A binder for this site must solve a problem of mixed chemistry: much of the surface consists of loops, where arginines and acidic side chains lie among aromatic rings and exposed backbone. The target was 2-amino-4-hydroxy-6-hydroxymethyldihydropteridine diphosphokinase, an enzyme of folate biosynthesis, from Armatimonadota.

Target sequence: MATAYLGLGSNLGDRQSHIIAAIRRLTAPTLTIADVSSIYETEPVGRTPEPVPMYLNCVIRVRTEMSPQELLSHAQSVERAGGRLPTFRWGPRTIDVDVLLYDDLMISTDTLTIPHPRLKERAFVLVPLAELDADLVLPDGSSVSALLEAPHVRSQAIRRLGPVDLALDSVLAGGE

The starting design was a helical minibinder of 63 residues: MGISDYAIRYGKKLIKNGSKEEIREVLPFSKENVEIYEKQKEKWPLDYRALEEVYNALKKRVQ

Computed backbone of the complex, before any changes:
């Protein structure tokens, strides 16, 4: 049984509903949701052929029997179920699901890097991580609370929207 | 998660398994994202480095 952290993000359509649906799809006999951060709103960075809306992001803590590679494959299957399709161009996505941390492991393969290689510079990852565990320390000894003090992280615009309402989406998802 | 993560993941897939034609189609967008992040590399140094690495590898595949 391992503790892992997953990042969820959406910038297409009903972004909160996509996040809630992804959380439910992540639940499996071998994976339980232990905690869910608030939803945060952030600006997209990068170029697409068309303008994209602001991202909603959250982080979840899970308990799982899955290996790191199995967890990655599970996250990718949830992305596909949410209507994310492979494309030949940059474009809007319904849901992104990323493996951020897996226990205290450090993994670097062709397909998987844990801790997520860019999490240390991202307020939209560090802020919700600190919400879930204010004392969280990364495998290399870096404190999440200390990383949040870095000037380049502090300069990032991020806005807390509030907690995830799993009960509301349950009612909506139950309607046929 | 952001546009950079999608660009990095898709770019790495093409580096490994893409045809030269597929790579040539995405190369201008990969270059544009490097340029955007270069202007902000003090804020996003790791994203910039990852996007630059992907662009250079894609470019090498079609040379």
């Amino acid at each position: 049984m391992a503790t892992a952290y997953l990042g969820l993000g959406s910038n297409l359509g009903d972004r909160q509903s996509h996040i809630i649906a992804a959380i439910r799809r992540l639940t499996a006999p071998t994976l339980t949701i232990a905690d869910v951060s608030s939803i945060y709103e952030t600006e997209p960075v990068g170029r697409t052929p068309e303008p994209v809306p602001m991202y909603l992001n959250c982080v979840i803590r899970v308990r799982t029997e899955m290996s790191p590679q199995e967890l990655l494959s599970h996250a990718q299957s949830v992305e596909r179920a949410g209507g994310r399709l492979p494309t030949f161009r940059w474009g809007p996505r319904t849901i992104d699901v990323d493996v951020l941390l897996y226990d205290d492991l450090m993994i670097s393969t062709d397909t998987l890097t844990i801790p997520h290689p860019r999490l240390k510079e991202r307020a939209f990852v560090l802020v919700p991580l600190a919400e879930l565990d204010a004392d969280l320390v990364l495998p290399d000894g870096s404190s999440v609370s200390a990383l949040l003090e870095a000037p380049h992280v502090r300069s990032q615009a991020i806005r807390r929207l509030g907690p995830v309402d799993l009960a509301l989406d349950s009612v909506l998802a139950g309607g046929e | 998660m952001g546009i950079s993560d999608y660009a990095i993941r898709y770019g790495k897939k093409l580096i490994k398994n893409g045809s030269k034609e597929e790579i040539r189609e995405v190369l201008p967008f990969s270059k544009e994202n490097v340029e955007i992040y270069e202007k902000q590399k003090e804020k996003w140094p790791l994203d910039y480095r990852a996007l630059e690495e992907v662009y250079n590898a894609l470019k090498k595949r079609v040379q």

All structures and effects on binding described here were computed, and none was measured. Each round made one change to the template, meaning the best design up to that point. The changed residue always belonged to the binder, and the partners it touched belonged to the target.

Round 1 introduced Y10K in the first helix, where the tyrosine lay against the target's Phe88 and Trp90. The change was predicted to be harmless, without any gain, and the template stayed as it was. Lysine only grazed Thr87 and Trp90, suggesting that the ring's packing had contributed little.

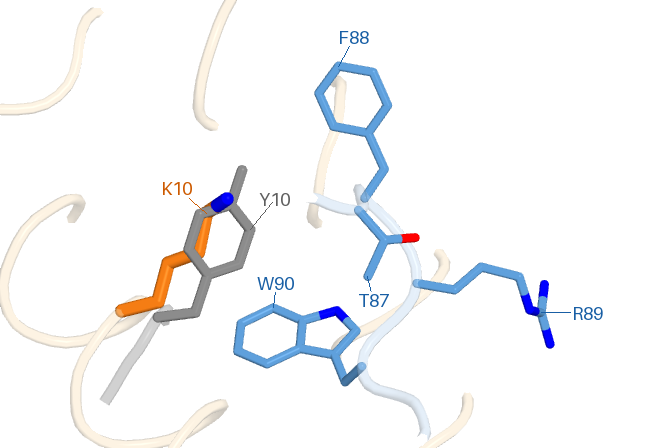
Y10K beside the target's Phe88 and Trp90, with the old side chain gray, the new one orange and target residues blue. Only one of the repeated predictions is pictured each time, with dashes for its possible hydrogen bonds; the text follows the consensus of the predictions, so the two can differ.

In round 2, F29H replaced a phenylalanine of the second helix that rested on the target's Arg89 and Trp90. Predicted affinity hardly moved, and the change was not adopted. Histidine packed against Phe88 and Arg89, so a smaller, more polar ring could apparently serve here.

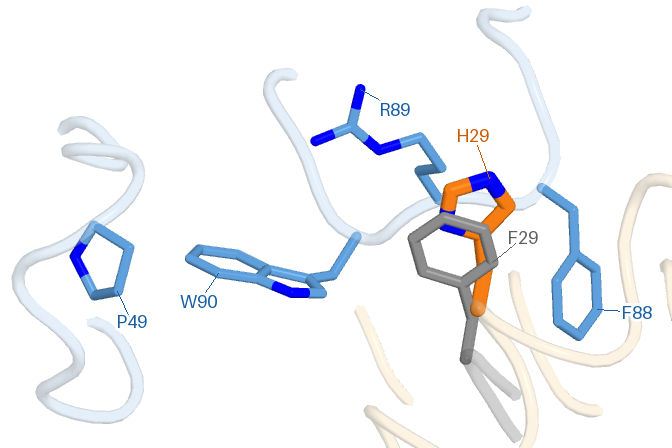
F29H with the target's Phe88, Arg89 and Trp90.

Round 3 tried G2M in the N-terminal loop, where glycine scarcely reached the target's Tyr55 and Phe124. The calculation favored it, and it entered the template. Methionine packed on Arg122 and Phe124, while the binder's Met1 gained contact with Tyr55 and a backbone hydrogen bond to Asn57, although Ser4 lost its bond to Arg122. A flexible hydrophobic side chain probably filled unused space and helped seat the terminus.

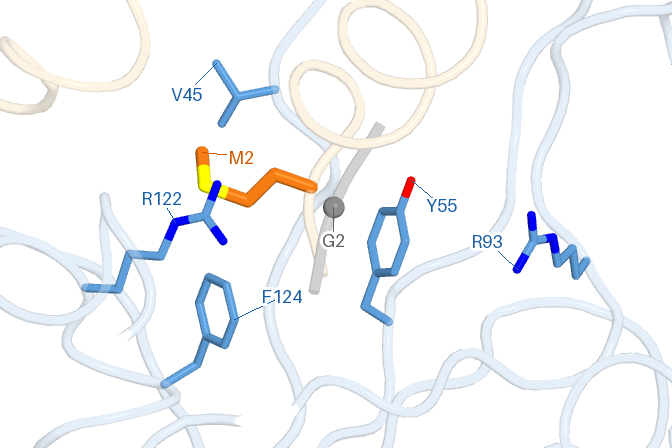
G2M among the target's Tyr55, Arg122 and Phe124.

Round 4 made D47Y in the third helix. The aspartate formed salt bridges with the target's Arg118 and Arg122, and its backbone bonded to Glu121, despite their like charges. The change was strongly disfavored by the calculation and was discarded. No reliable pose emerged, but losing the charge that paired with the arginines, while adding bulk, was a plausible cause.

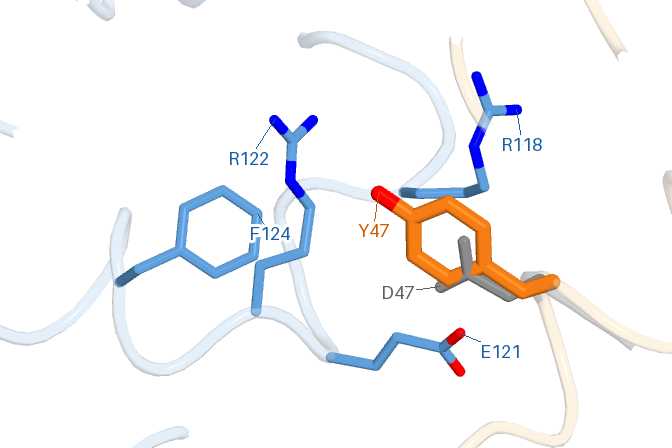
D47Y near the target's Arg118, Glu121 and Arg122.

Round 5 tested F29D, with the phenylalanine now lying on the target's Thr48, Pro49 and Trp90. Predicted affinity fell, so phenylalanine stayed. Aspartate made a salt bridge with Arg89, but the pose shifted and the binder's Met1 lost its hold on Tyr55 and Asn57. The new ion pair evidently did not make up for the ring and the displaced contacts.

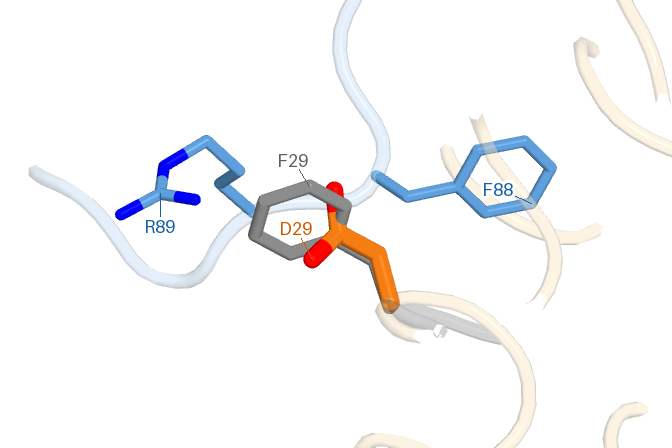
F29D near the target's Phe88 and Arg89, with the old binder laid onto the new pose.

In round 6, L46E altered a third-helix leucine that packed on the target's Arg118 and Glu121 and bonded to the latter through its backbone. This was predicted to destabilize the complex and was dropped. Glutamate kept the same contacts, which therefore did not explain the result. An extra negative charge near Glu121 may have been costly.

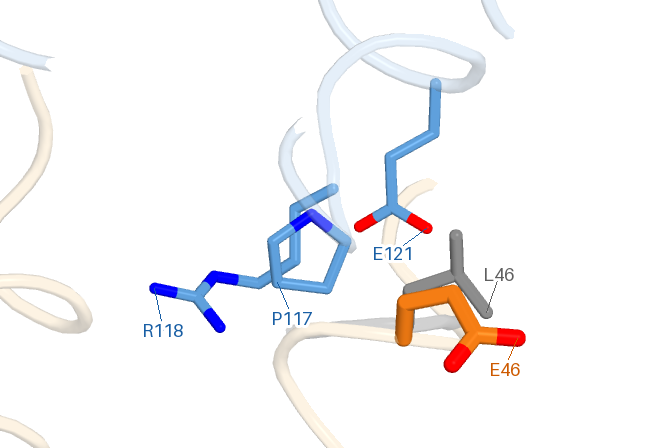
L46E beside the target's Arg118 and Glu121.

Round 7 applied A7G to a first-helix alanine touching the target's Trp90. The calculation was indifferent, and alanine was retained. Glycine made only faint contact with the tryptophan, so the methyl group seemed dispensable.

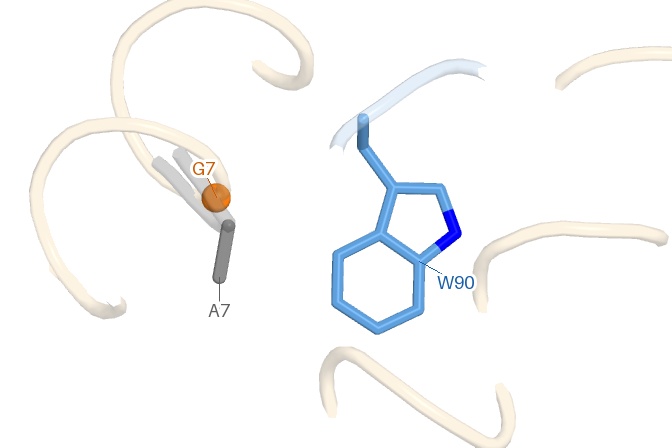
A7G next to the target's Trp90.

Round 8 brought I3L to the start of the first helix. Isoleucine nestled among the target's Pro44, Val45, Gly46, Thr48, Val52, Tyr55 and Trp90, with a backbone hydrogen bond to Tyr55. The change was predicted to be harmful and was rejected. Leucine merely brushed Asn11 and Gly91, and the binder's Met1 and Tyr6 both left Tyr55. Since these side chains are isomers, the position of the branch probably mattered.

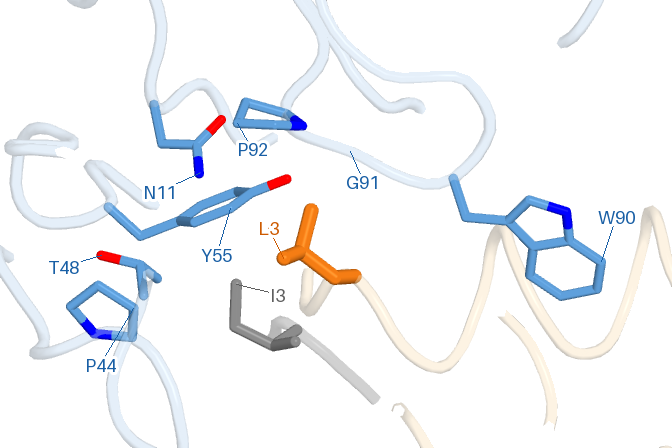
I3L among the target's Asn11, Pro44, Thr48, Tyr55 and Trp90.

Round 9 examined E32Y in the second helix, where glutamate lay along the target's Arg47 and formed a salt bridge with it. Predicted affinity fell sharply, and the template kept its glutamate. The variant could not be placed with confidence, leaving its contacts unknown. Tyrosine can stack on arginine but does not balance its charge, which may have been the requirement here.

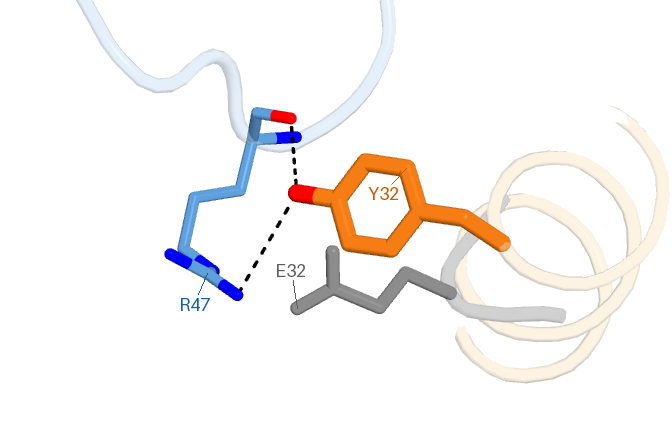
E32Y with the target's Arg47.

In round 10, N33Q lengthened the neighboring asparagine, which touched the target's Gly46 and Arg47 and hydrogen-bonded to the Arg47 backbone. The change was predicted to stabilize the complex and joined G2M in the template. Glutamine kept the hydrogen bond but lost the packing. Elsewhere, the binder's Ile3 exchanged its backbone bond to Tyr55 for one to the Val45 backbone, and Met2 reached Val45. The longer amide may have let the binder settle differently against this loop, though its own contacts showed no gain.

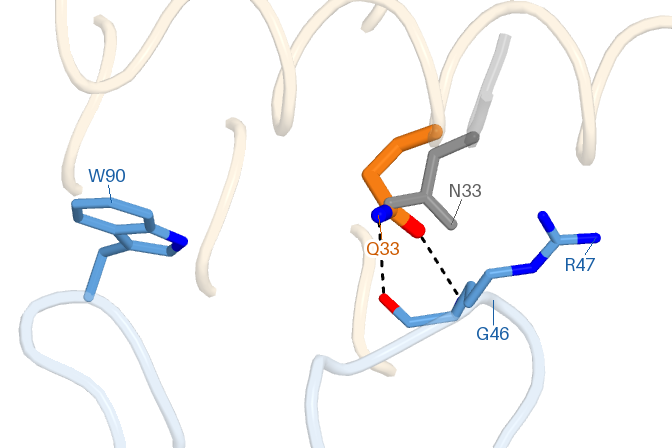
N33Q alongside the target's Gly46, Arg47 and Trp90.

Round 11 tried I3F, with isoleucine now packed on the target's Pro44, Val45, Gly46 and Thr48 and bonded to the Val45 backbone. The calculation disfavored it, and it was set aside. Phenylalanine lay against Val52 and Pro92 instead, without the backbone bond. Like leucine, it apparently could not occupy the isoleucine's niche.

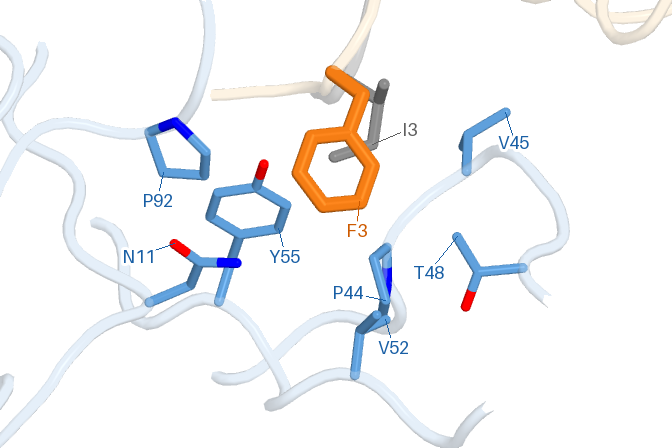
I3F among the target's Pro44, Val45, Thr48, Val52 and Pro92.

Round 12 made F29Q, where the ring in the current template rested on the target's Phe88 and Trp90. Predicted affinity dropped, and the change was not kept. Glutamine touched Trp90 and hydrogen-bonded to it, but Phe88 was left behind and the binder's Ile3 lost its bond to Val45. As with aspartate, a new polar interaction seemed a poor exchange for a ring.

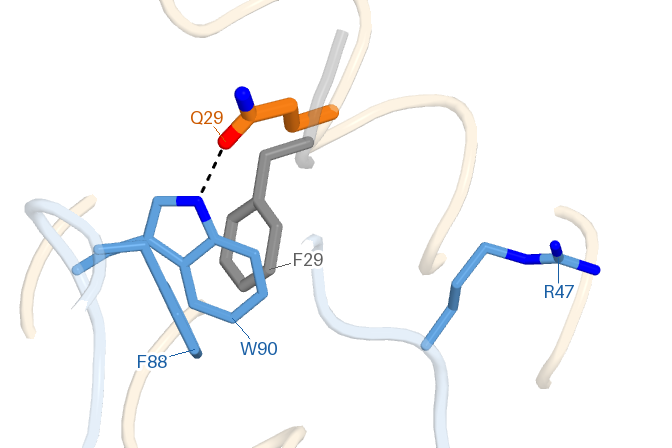
F29Q beside the target's Phe88 and Trp90.

In round 13, Y6F removed the hydroxyl from a first-helix tyrosine that packed on the target's Tyr55, Gly91, Pro92 and Asp96 and hydrogen-bonded to Asp96. The change was predicted to be harmless but no improvement, so tyrosine remained. Phenylalanine still met Tyr55 and Pro92. The lost hydrogen bond may have been worth little more than the cost of stripping water from its partners.

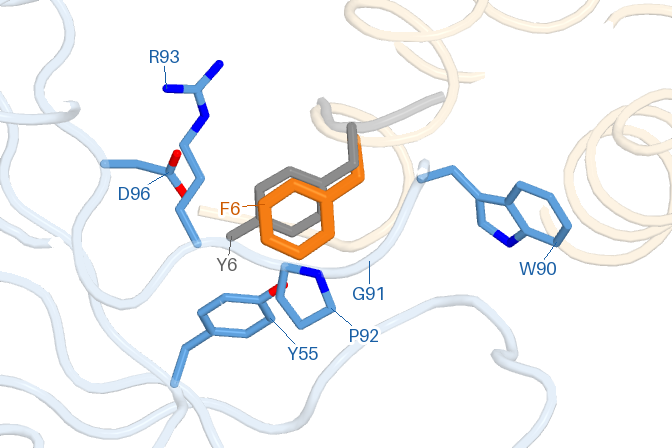
Y6F with the target's Tyr55, Pro92 and Asp96.

Round 14 tested F29W at the ring lying on the target's Phe88 and Trp90. Predicted affinity stayed about level, and the template was unchanged. Tryptophan preserved both contacts and added a hydrogen bond to the Arg47 backbone. There was evidently room for a larger ring, but no clear reward for it.

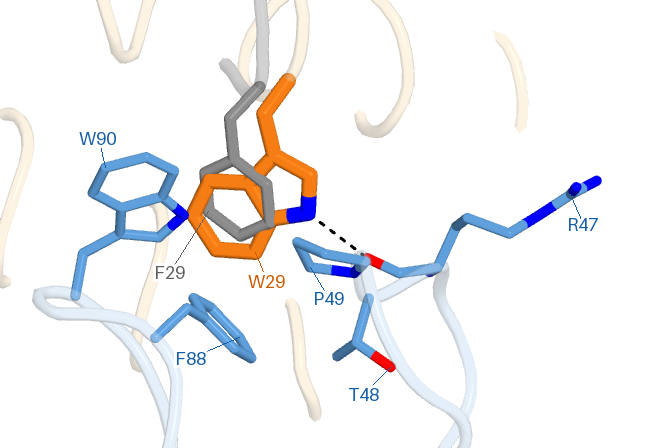
F29W near the target's Arg47, Phe88 and Trp90.

Round 15 introduced F29K, again replacing the phenylalanine on the target's Phe88 and Trp90. This was predicted to destabilize the complex and was discarded. Lysine touched only Trp90, while the binder's Met1 lost Tyr55 and Ile3 lost its bond to Val45. Acidic, neutral and basic replacements without a ring had now all fared worse than phenylalanine, whereas histidine and tryptophan had matched it, suggesting a need for a flat aromatic face.

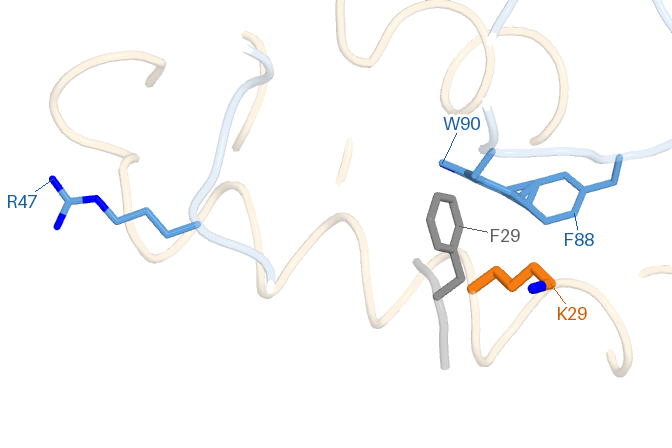
F29K with the target's Arg47, Phe88 and Trp90.

In round 16, I3G removed the side chain that packed on the target's Pro44, Val45, Gly46 and Thr48. The calculation disfavored the change, so isoleucine stayed. Glycine retained the backbone bond to Val45 but none of the packing, and the binder's Tyr6 lost contact with Tyr55. Together with leucine and phenylalanine, this pointed to a need for a side chain of a particular shape.

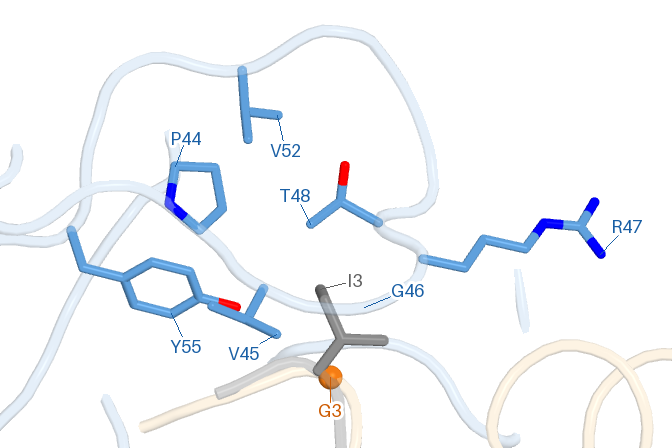
I3G beside the target's Pro44, Val45, Gly46 and Thr48.

Round 17 applied W44F to the loop before the third helix, where tryptophan touched the target's Val45, Glu121, Arg122 and Gln156. The predicted effect was neutral, and the change was not carried forward. Phenylalanine kept all these partners except Arg122, so the smaller ring appeared sufficient.

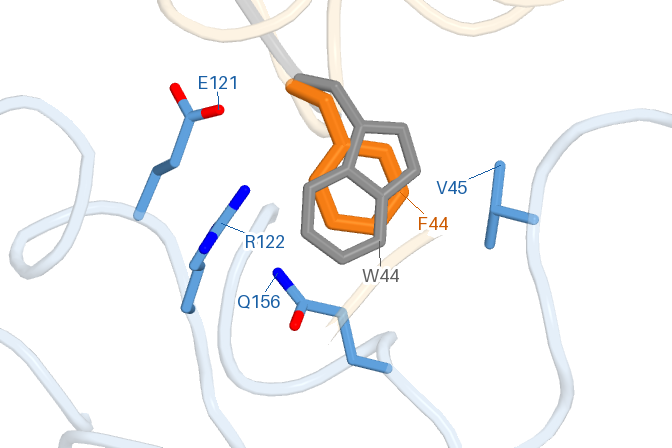
W44F among the target's Val45, Glu121, Arg122 and Gln156.

Round 18 made M1F at the N-terminus. Methionine packed on the target's Gly9, Tyr55, Asp96 and Asp98, with a backbone hydrogen bond to Asn57. The change was predicted to be helpful and entered the template. Phenylalanine held those contacts and also reached Gly7, Leu8 and Val97, while the binder's Tyr6 gained a hydrogen bond to Tyr55. A broad, rigid ring probably covered these strands more fully, particularly where glycines left their surface open.

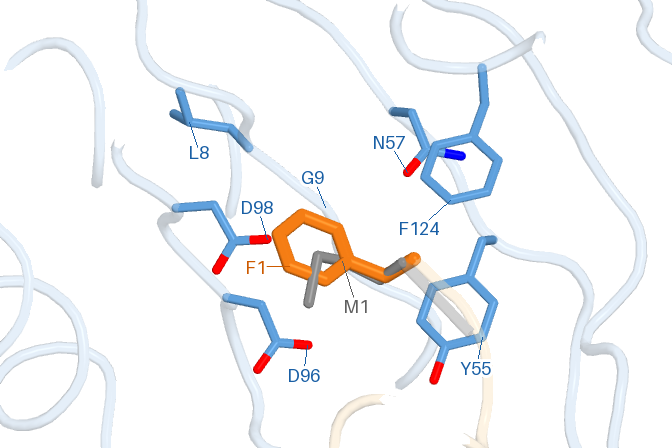
M1F against the target's Leu8, Gly9, Tyr55, Asn57, Asp96 and Asp98.

The best design overall carried M1F/G2M/N33Q. The calculation favored it over the starting design by a large margin, and its interface was modelled with confidence.

Final sequence: FMISDYAIRYGKKLIKNGSKEEIREVLPFSKEQVEIYEKQKEKWPLDYRALEEVYNALKKRVQ

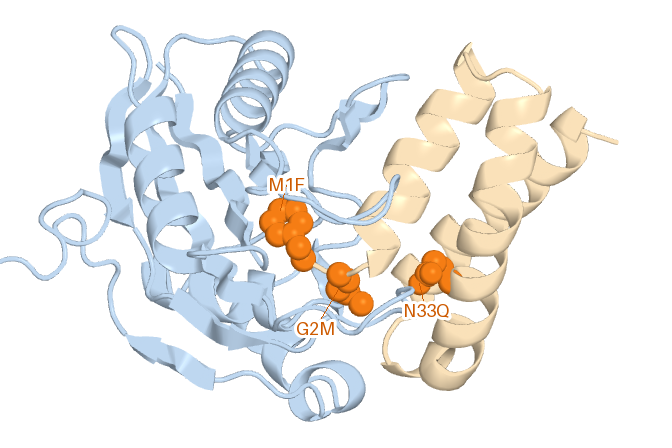
The whole final complex, with the target pale blue, the binder pale orange and the side chains that differ from the start as orange spheres.

For this target, the predictions favored a well-packed hydrophobic N-terminus on the binder: phenylalanine at position 1 against the target's strands, methionine at 2 against Val45 and Phe124, and isoleucine at 3 against the loop from Val45 to Thr48. They also favored the binder's Glu32 opposite the target's Arg47, and its Asp47 opposite Arg118 and Arg122, although only tyrosine was tried in place of either acid. Glutamine suited binder position 33, bonding to the Arg47 backbone, leucine suited 46, and an aromatic ring suited 29, beside the target's Phe88 and Trp90. Binder positions 6, 7, 10 and 44 tolerated the changes tried.

The changes to avoid, by the same predictions, were replacing either of those acids with a bulky neutral ring, reshaping or removing the side chain of Ile3, putting an acid at 46, and giving up the ring at 29, even for a new salt bridge or hydrogen bond.